# Nanobody variants against a bacterial four helix bundle protein

The target is a bacterial four helix bundle protein: METQIKEKIDKHVLIKRTKDFAHRCVKLCKALPEDWLGRHVRSQLMRCATSVAANYRAACISQTKPSFISKLGIVVEEADEACYWIEFIADEQLLTEHQCSGILHEAKELTSIFAASQKTARSNNKK

The starting nanobody, numbered sequentially along its chain, is: EVQLVESGGRLVRTGGSLRLSCAASGSTSSIAHVGWFRQAPGKEREVVALISLSRGSTWHADFVKGRFTISRDNAKNTVYLQMNSLKPEDTAVYYCAAKLRRGRQDYWGQGTQVTVSS

The two are predicted to dock like this:
Amino acid sequence: METQIKEKIDKHVLIKRTKDFAHRCVKLCKALPEDWLGRHVRSQLMRCATSVAANYRAACISQTKPSFISKLGIVVEEADEACYWIEFIADEQLLTEHQCSGILHEAKELTSIFAASQKTARSNNKK
Amino acid sequence: EVQLVESGGRLVRTGGSLRLSCAASGSTSSIAHVGWFRQAPGKEREVVALISLSRGSTWHADFVKGRFTISRDNAKNTVYLQMNSLKPEDTAVYYCAAKLRRGRQDYWGQGTQVTVSS
């Protein structure tokens, strides 16, 4: 009972946290320059950041454990890609490192959380 | 000022290979990034690959990963797109674009036609 309630609360917290992450990526993208590179990076980061939120929400309503594990894999991949693009922004000096550091830390944390969750789900699926 | 000229586009068969060149002239030392784009009939222009000339790092779109490779020749101010395992879906006009280290002006070539037949 208590473990299942905690897991339900944790899912709701992560649904909100991933939505907040996507909104923070919107704010970062609004600061990007309006040239072909800035537009490209904006498009790529917005795609993967919103995909993290949407796919995690979908994973939470999965009807089977294999489906949950599969959707969580997508979340991990998209969260890692978000790390790549935020790092790209900082490395190529499209924005300052200060502007990127907080949201990059969150992207890395989400990637680790979802990778760990997938590993746990795979272990439980084997009985 | 920077000028870009693409070359190497032609008709090739499915499964074939082709190398495109983007030759830069003018103030070439100020170029920071070069990208390859393509535009198929009735579709919007899309990014295929990009390279950072200062860092050497590259990025490739998922739809070309493992098949296309962007590279550069430092001595010739030229950026290449090696295209392998070509498919009819790769048929498009291919453009190169440059972004300078400073400023917001985009520089574009005039494009080179790639046609992949079945």

Every structure and binding verdict here comes from computation rather than measurement.

## CDR2 and the residues facing target W36

True or false: does W59Q make the nanobody a weaker binder? True, it is predicted to be far weaker than the starting design, which remains the current lead. In the binder's CDR2, W59 rests against target H40, Q44, Y84 and W85, a largely aromatic patch of helix. With glutamine there, the binder has no reliable modelled position on the target. A flexible amide probably cannot stand in for tryptophan's broad, flat ring.

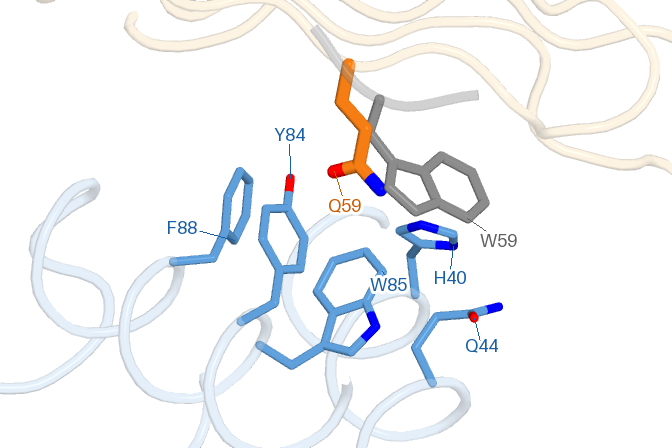
W59Q is shown with the old side chain in gray, the new one in orange, and target H40, Q44, Y84, W85 and F88 in blue. Dashes in these pictures mark polar contacts in a single prediction; the text follows the consensus of the predictions, so the two can differ.

Is H33K with A97F something I'd regret ordering? Probably; predicted binding gets much worse. Binder H33, in CDR1, lies against target W36 and L37 and hydrogen bonds to E92, while binder A97, in CDR3, also meets W36. The variant cannot be placed with confidence. Lysine may fit less well than the histidine ring, or phenylalanine may crowd W36, but this design cannot separate the two.

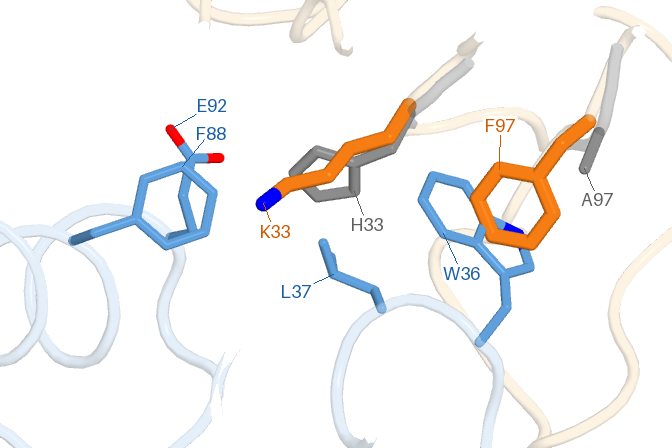
H33K and A97F are laid onto the current lead's pose beside target W36, L37, F88 and E92.

Is the S52I variant worth synthesizing if my goal is tighter binding? No, it is expected to bind far worse. The hydroxyl of S52, in the binder's CDR2, hydrogen bonds to target E92. Isoleucine yields no trustworthy complex, plausibly because it puts a larger, wholly nonpolar group beside a carboxylate that needs polar partners.

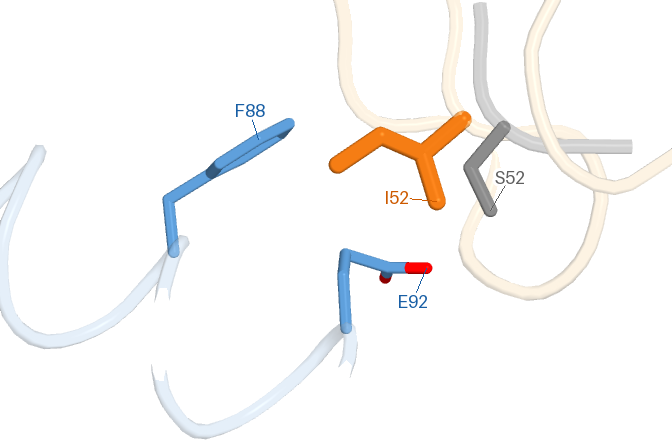
S52I is shown with target F88 and E92.

Does the R55H variant gain or lose affinity? It loses a great deal of predicted affinity. Binder R55, in CDR2, reaches the acidic target pair D91 and E92 and forms a salt bridge with E92. Histidine is shorter and mostly uncharged at neutral pH, so it probably gives up that attraction, though its own contacts are too uncertain to describe.

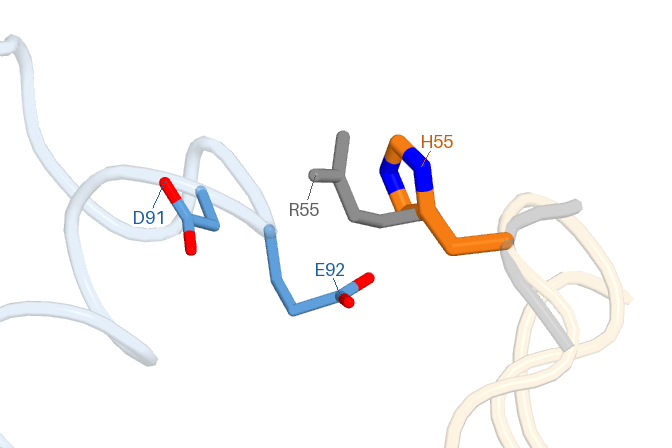
R55H is overlaid on the current lead's pose near target D91 and E92.

True or false: does A97Y weaken binding? True, computed binding falls steeply. The small methyl group of binder A97 sits directly against target W36, and no dependable arrangement emerges with tyrosine in its place. Since this replacement comes alone, it suggests that the space beside W36 cannot take an aromatic ring.

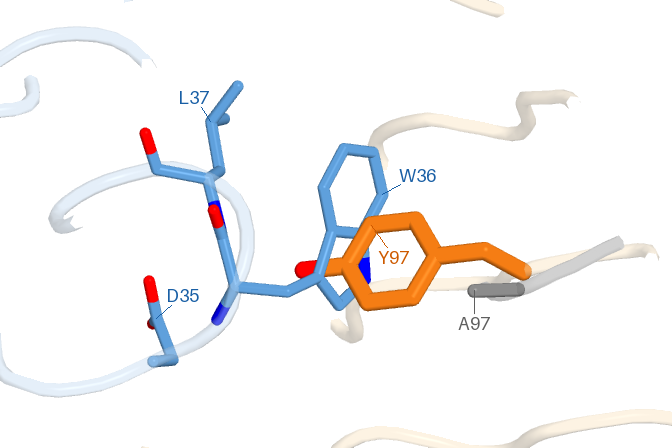
A97Y is laid onto the current lead's pose with target D35, W36 and L37.

Would I regret ordering L50G together with A98L? Probably; modelled binding gets worse. Binder L50, in CDR2, touches target W36, H40 and F88, and binder A98, in CDR3, hydrogen bonds to W36 through its backbone. Where the variant sits is unclear. Glycine removes a hydrophobic side chain, and leucine at 98 might disturb the backbone bond, so either could be responsible.

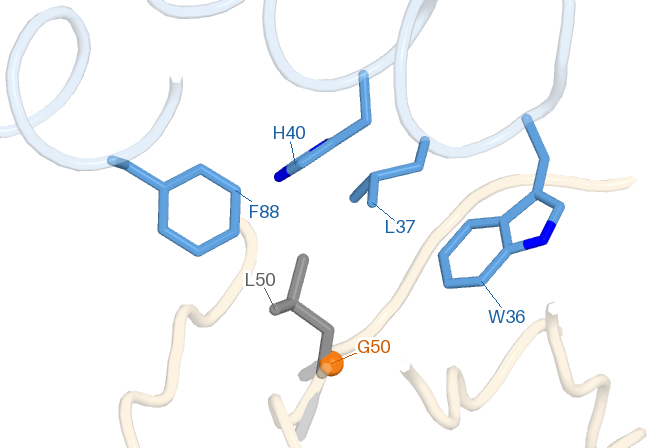
L50G is shown among target W36, L37, H40 and F88.

## Along CDR3

Is L100E worth making for tighter binding? No, it is predicted to bind worse. L100, in the binder's CDR3, has no consistent contact with the target, and the glutamate variant has no well-defined placement, so the contacts do not explain the loss. An added negative charge facing a rather acidic site is one possibility, and a change in loop shape is another.

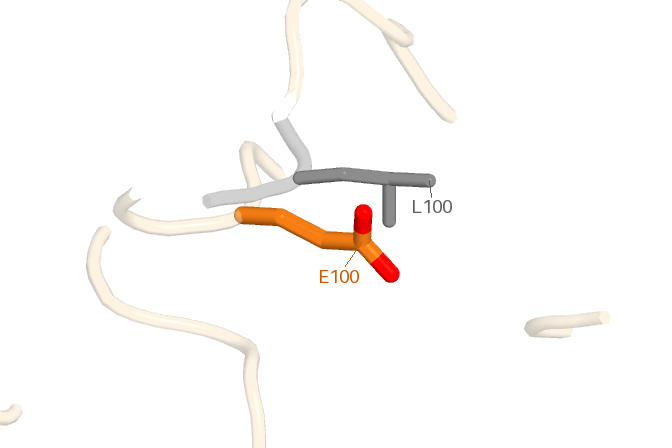
L100E is shown with no target residue close enough to be drawn.

Can you tell me whether K99H gains or loses affinity? It loses affinity in the prediction. Binder K99, in CDR3, runs along target D35, W36 and L37 and makes a salt bridge with D35. Lysine offers both a long hydrocarbon stem and a charged tip. Histidine, which leaves the complex unresolved, probably matches neither the reach nor the charge.

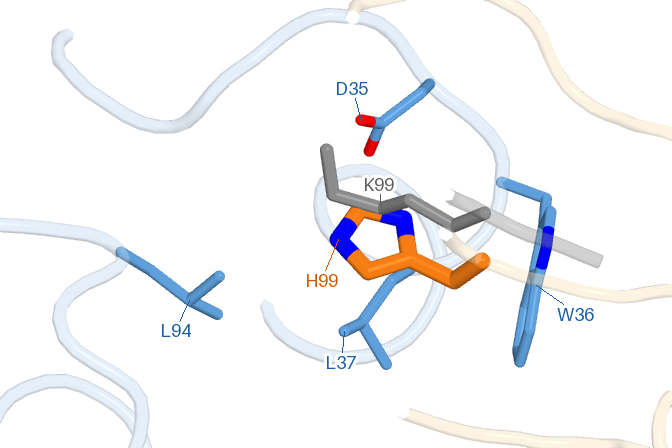
K99H is shown with target D35, W36, L37 and L94.

## Around the target's charged residues

True or false: does R55F make a weaker binder? True, a much weaker one is expected. Phenylalanine keeps some of the bulk of binder R55 but cannot form its salt bridge with target E92, and no convincing bound position is found. Taken with R55H, this suggests that the target's D91 and E92 favor a long, positive side chain over a ring.

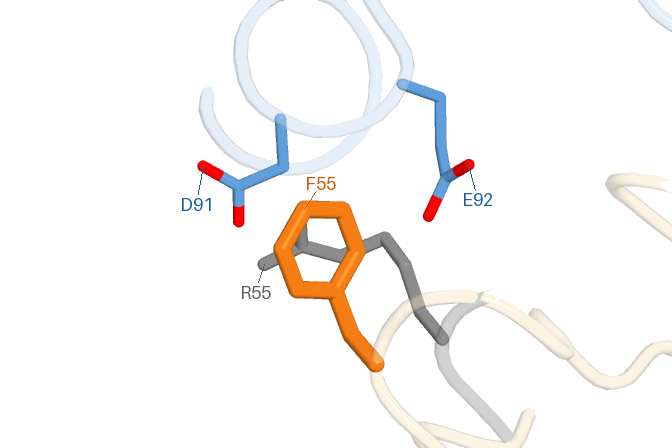
R55F is shown next to target D91 and E92.

Is S52Y an order I'd regret? Probably; predicted binding drops sharply. Tyrosine has a hydroxyl, as binder S52 does, but carries it at the far end of a rigid ring. The variant's contacts cannot be established. The likely reading is that this hydroxyl cannot reproduce serine's hydrogen bond to target E92, and that the ring is too big for the spot.

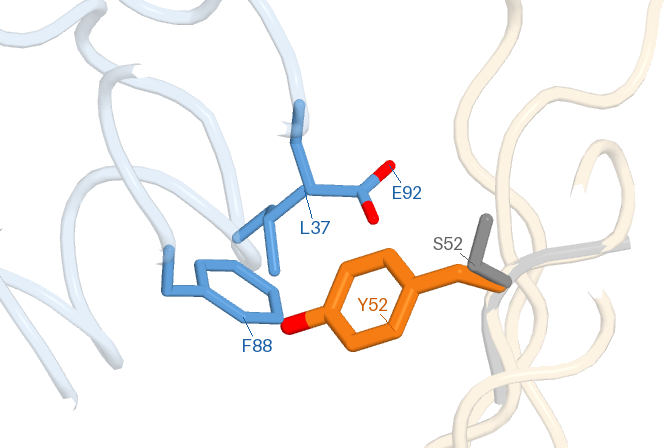
S52Y is overlaid on the current lead's pose with target L37, F88 and E92.

Is G35R with D106T worth synthesizing? No, the pair is computed to bind far worse. Binder G35, in CDR1, only grazes target W36. Binder D106, in CDR3, lies against target D35 and W36, hydrogen bonds to the W36 backbone and forms a salt bridge with target R39. The variant settles into no clear position. Arginine may crowd W36 and threonine lacks the charge to pair with R39, but their shares of the loss are unknown.

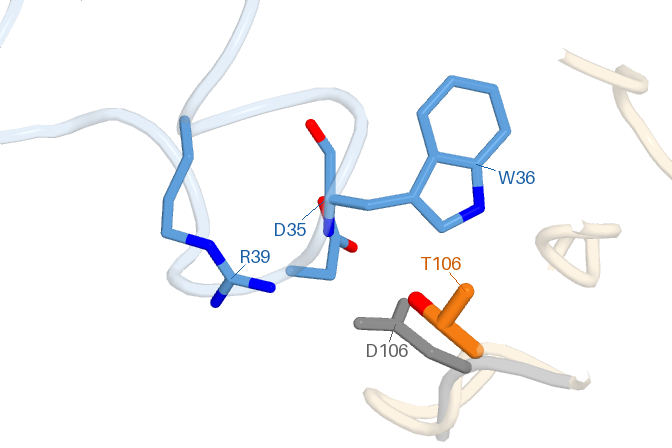
D106T is laid onto the current lead's pose beside target D35, W36 and R39.

Does S52T gain or lose affinity for the target? It gains predicted affinity and becomes the current lead, so T52 is carried forward. Where the binder's serine hydrogen bonds to target E92, threonine makes only light contact with target F88 and E92, which does not readily explain the gain. Threonine is small and polar, unlike isoleucine or tyrosine, and its extra methyl may fill a little space or steady CDR2.

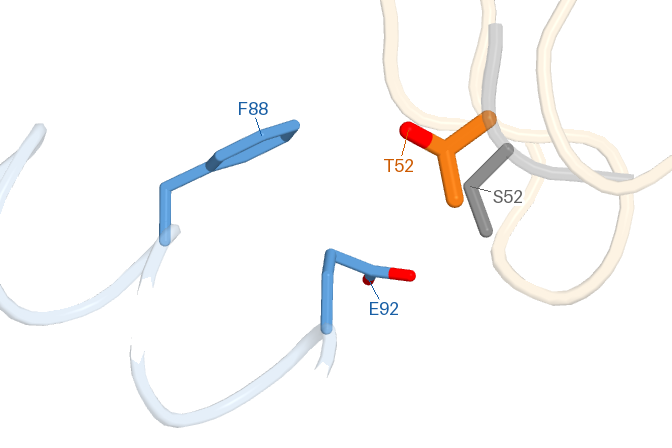
S52T is shown beside target F88 and E92.

## Across the target's helical face

True or false: do H33F and T58W together weaken binding? True, the design is predicted to be weaker than the current lead. There, binder H33 contacts target W36, L37 and E92, while binder T58, in CDR2, has no lasting contact. The new side chains cannot be located reliably. Phenylalanine removes polar atoms near E92 and tryptophan might distort CDR2, but neither effect is isolated.

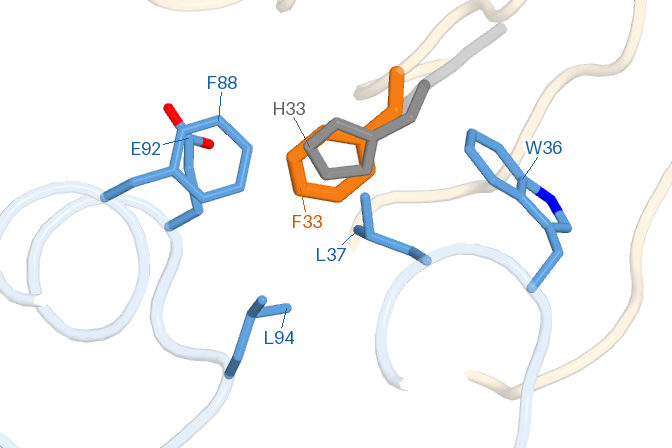
H33F is shown with target W36, L37, F88, E92 and L94.

Would I regret ordering S54F with A97L? Probably; expected binding is far worse. Binder S54, in CDR2, just brushes target E92, and binder A97 abuts target W36. Both replacements add hydrophobic bulk, and no credible complex results. Leucine may be too large at 97, as tyrosine seems to be, although a phenyl ring beside E92 could also account for the loss.

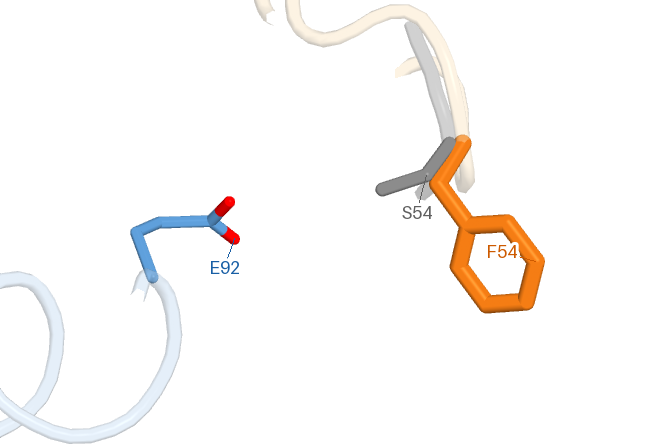
S54F is overlaid on the current lead's pose near target E92.

Is W59P worth making if I want tighter binding? No, it is modelled as binding much worse. In the current lead, binder W59 covers target H40, Q44 and W85, whereas the proline variant's placement is uncertain. Proline offers far less surface and constrains the backbone. Since glutamine also fares badly here, loss of the large ring is the simplest shared explanation.

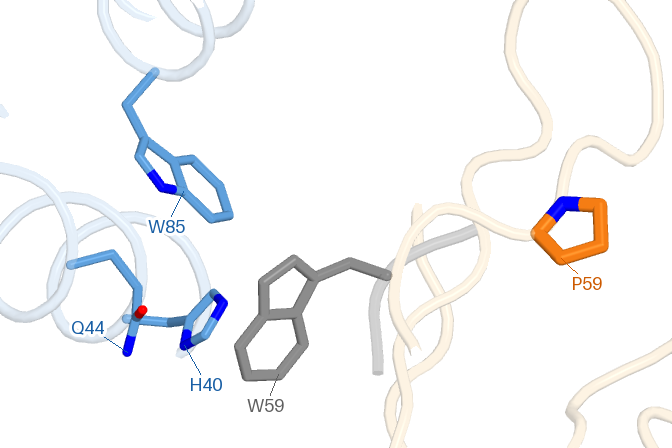
W59P is laid onto the current lead's pose with target H40, Q44 and W85.

Does L50H gain affinity or lose it? It gains computed affinity, and the current lead now carries H50 along with T52. With T52 in place, binder L50 only skims target L37, H40 and F88. Histidine settles against target W36 and H40 and hydrogen bonds to H40, so a polar ring appears to suit this partly polar, aromatic patch. The gain comes despite losses elsewhere: binder W59 no longer rests on target Q44, nor binder framework residue W108 on target W36.

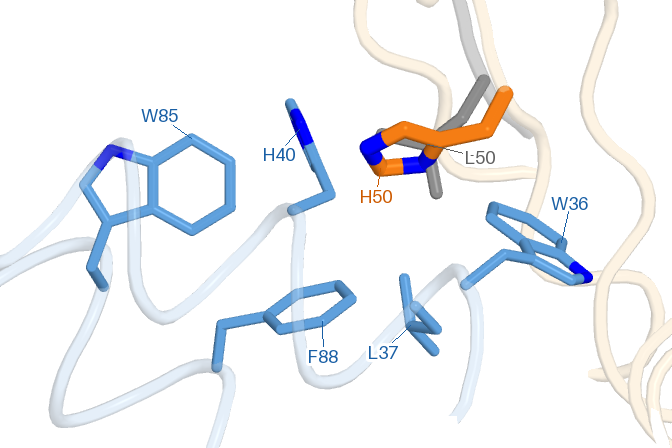
L50H is shown among target W36, L37, H40, W85 and F88.

## The rim around target W36

True or false: does D106M make the nanobody a weaker binder? True, and the predicted loss is large. Binder D106 sits close to the like charge of target D35, but it also hydrogen bonds to the backbone of target W36 and pairs with target R39. Methionine gives no dependable bound structure. Those polar links apparently matter more than any relief from repulsion.

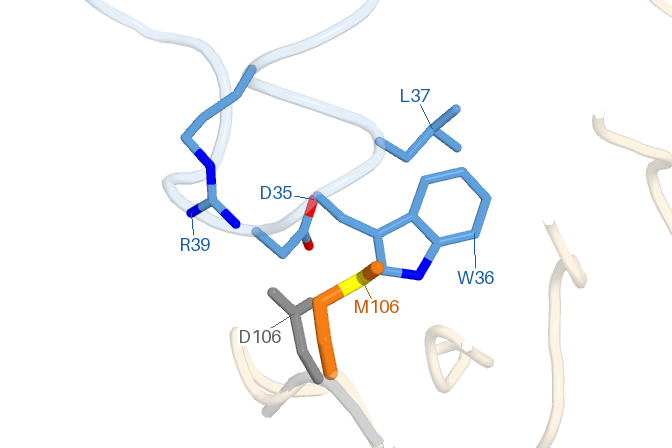
D106M is overlaid on the current lead's pose with target D35, W36, L37 and R39.

Is H33N with A97V something I'd regret ordering? No, it improves predicted binding, and both replacements join the current lead. Binder N33 keeps histidine's contact with target W36 and L37 and makes a hydrogen bond to E92, which H33 has in the starting design but lacks after S52T. Binder V97 meets W36 as alanine does, perhaps more snugly. Either or both could be behind the gain.

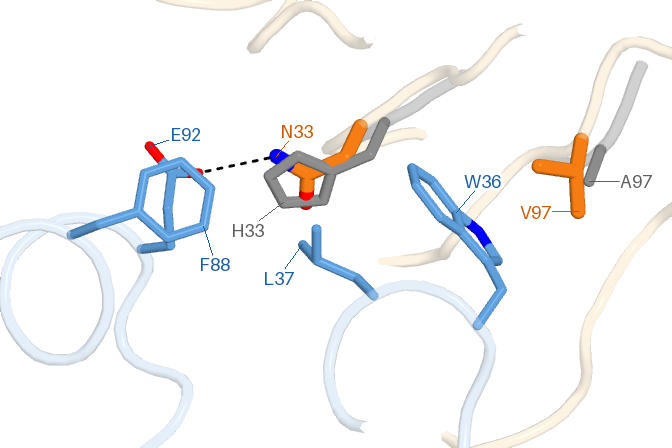
H33N and A97V are shown with target W36, L37, F88 and E92.

## The interface as a whole

The highest-ranked design combines H33N, L50H, S52T and A97V, and is predicted to bind far better than the start, with a confidently modelled interface.

Its sequence is: EVQLVESGGRLVRTGGSLRLSCAASGSTSSIANVGWFRQAPGKEREVVAHITLSRGSTWHADFVKGRFTISRDNAKNTVYLQMNSLKPEDTAVYYCVAKLRRGRQDYWGQGTQVTVSS

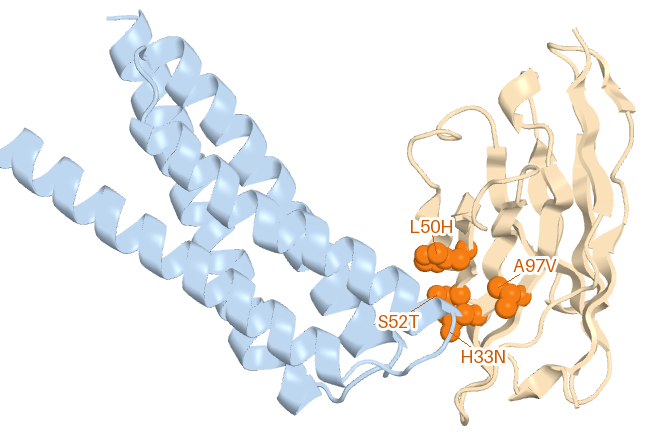
The whole final complex is shown with the target in pale blue, the binder in pale orange, and the side chains from H33N, L50H, S52T and A97V as orange spheres.

What does this target want from a binder? The predictions favor a close fit around target W36. Binder N33, H50, V97, K99, D106 and framework F37 surround it, and the backbone of binder A98 hydrogen bonds to it. Position 97 appears to need something compact, such as alanine or valine, although valine there and asparagine at 33 are supported only as a pair.

Around target H40, the predictions favor rings. Binder H50 adds a hydrogen bond, while binder W59 spreads over target H40, Y84 and W85, with framework V47 of the binder also touching H40.

At the edges, they favor complementary charge: binder R55 with target E92, binder K99 with target D35, and binder D106 with target R39. Small polar side chains also suit E92, which hydrogen bonds to both N33 and T52 of the final binder.

The predictions argue against giving up those salt bridges, trading away the binder's W59, placing isoleucine or tyrosine at 52, putting an aromatic ring at 97, or introducing glutamate at 100. They favor modest changes in size and polarity that leave the binder's charged residues and W59 in place.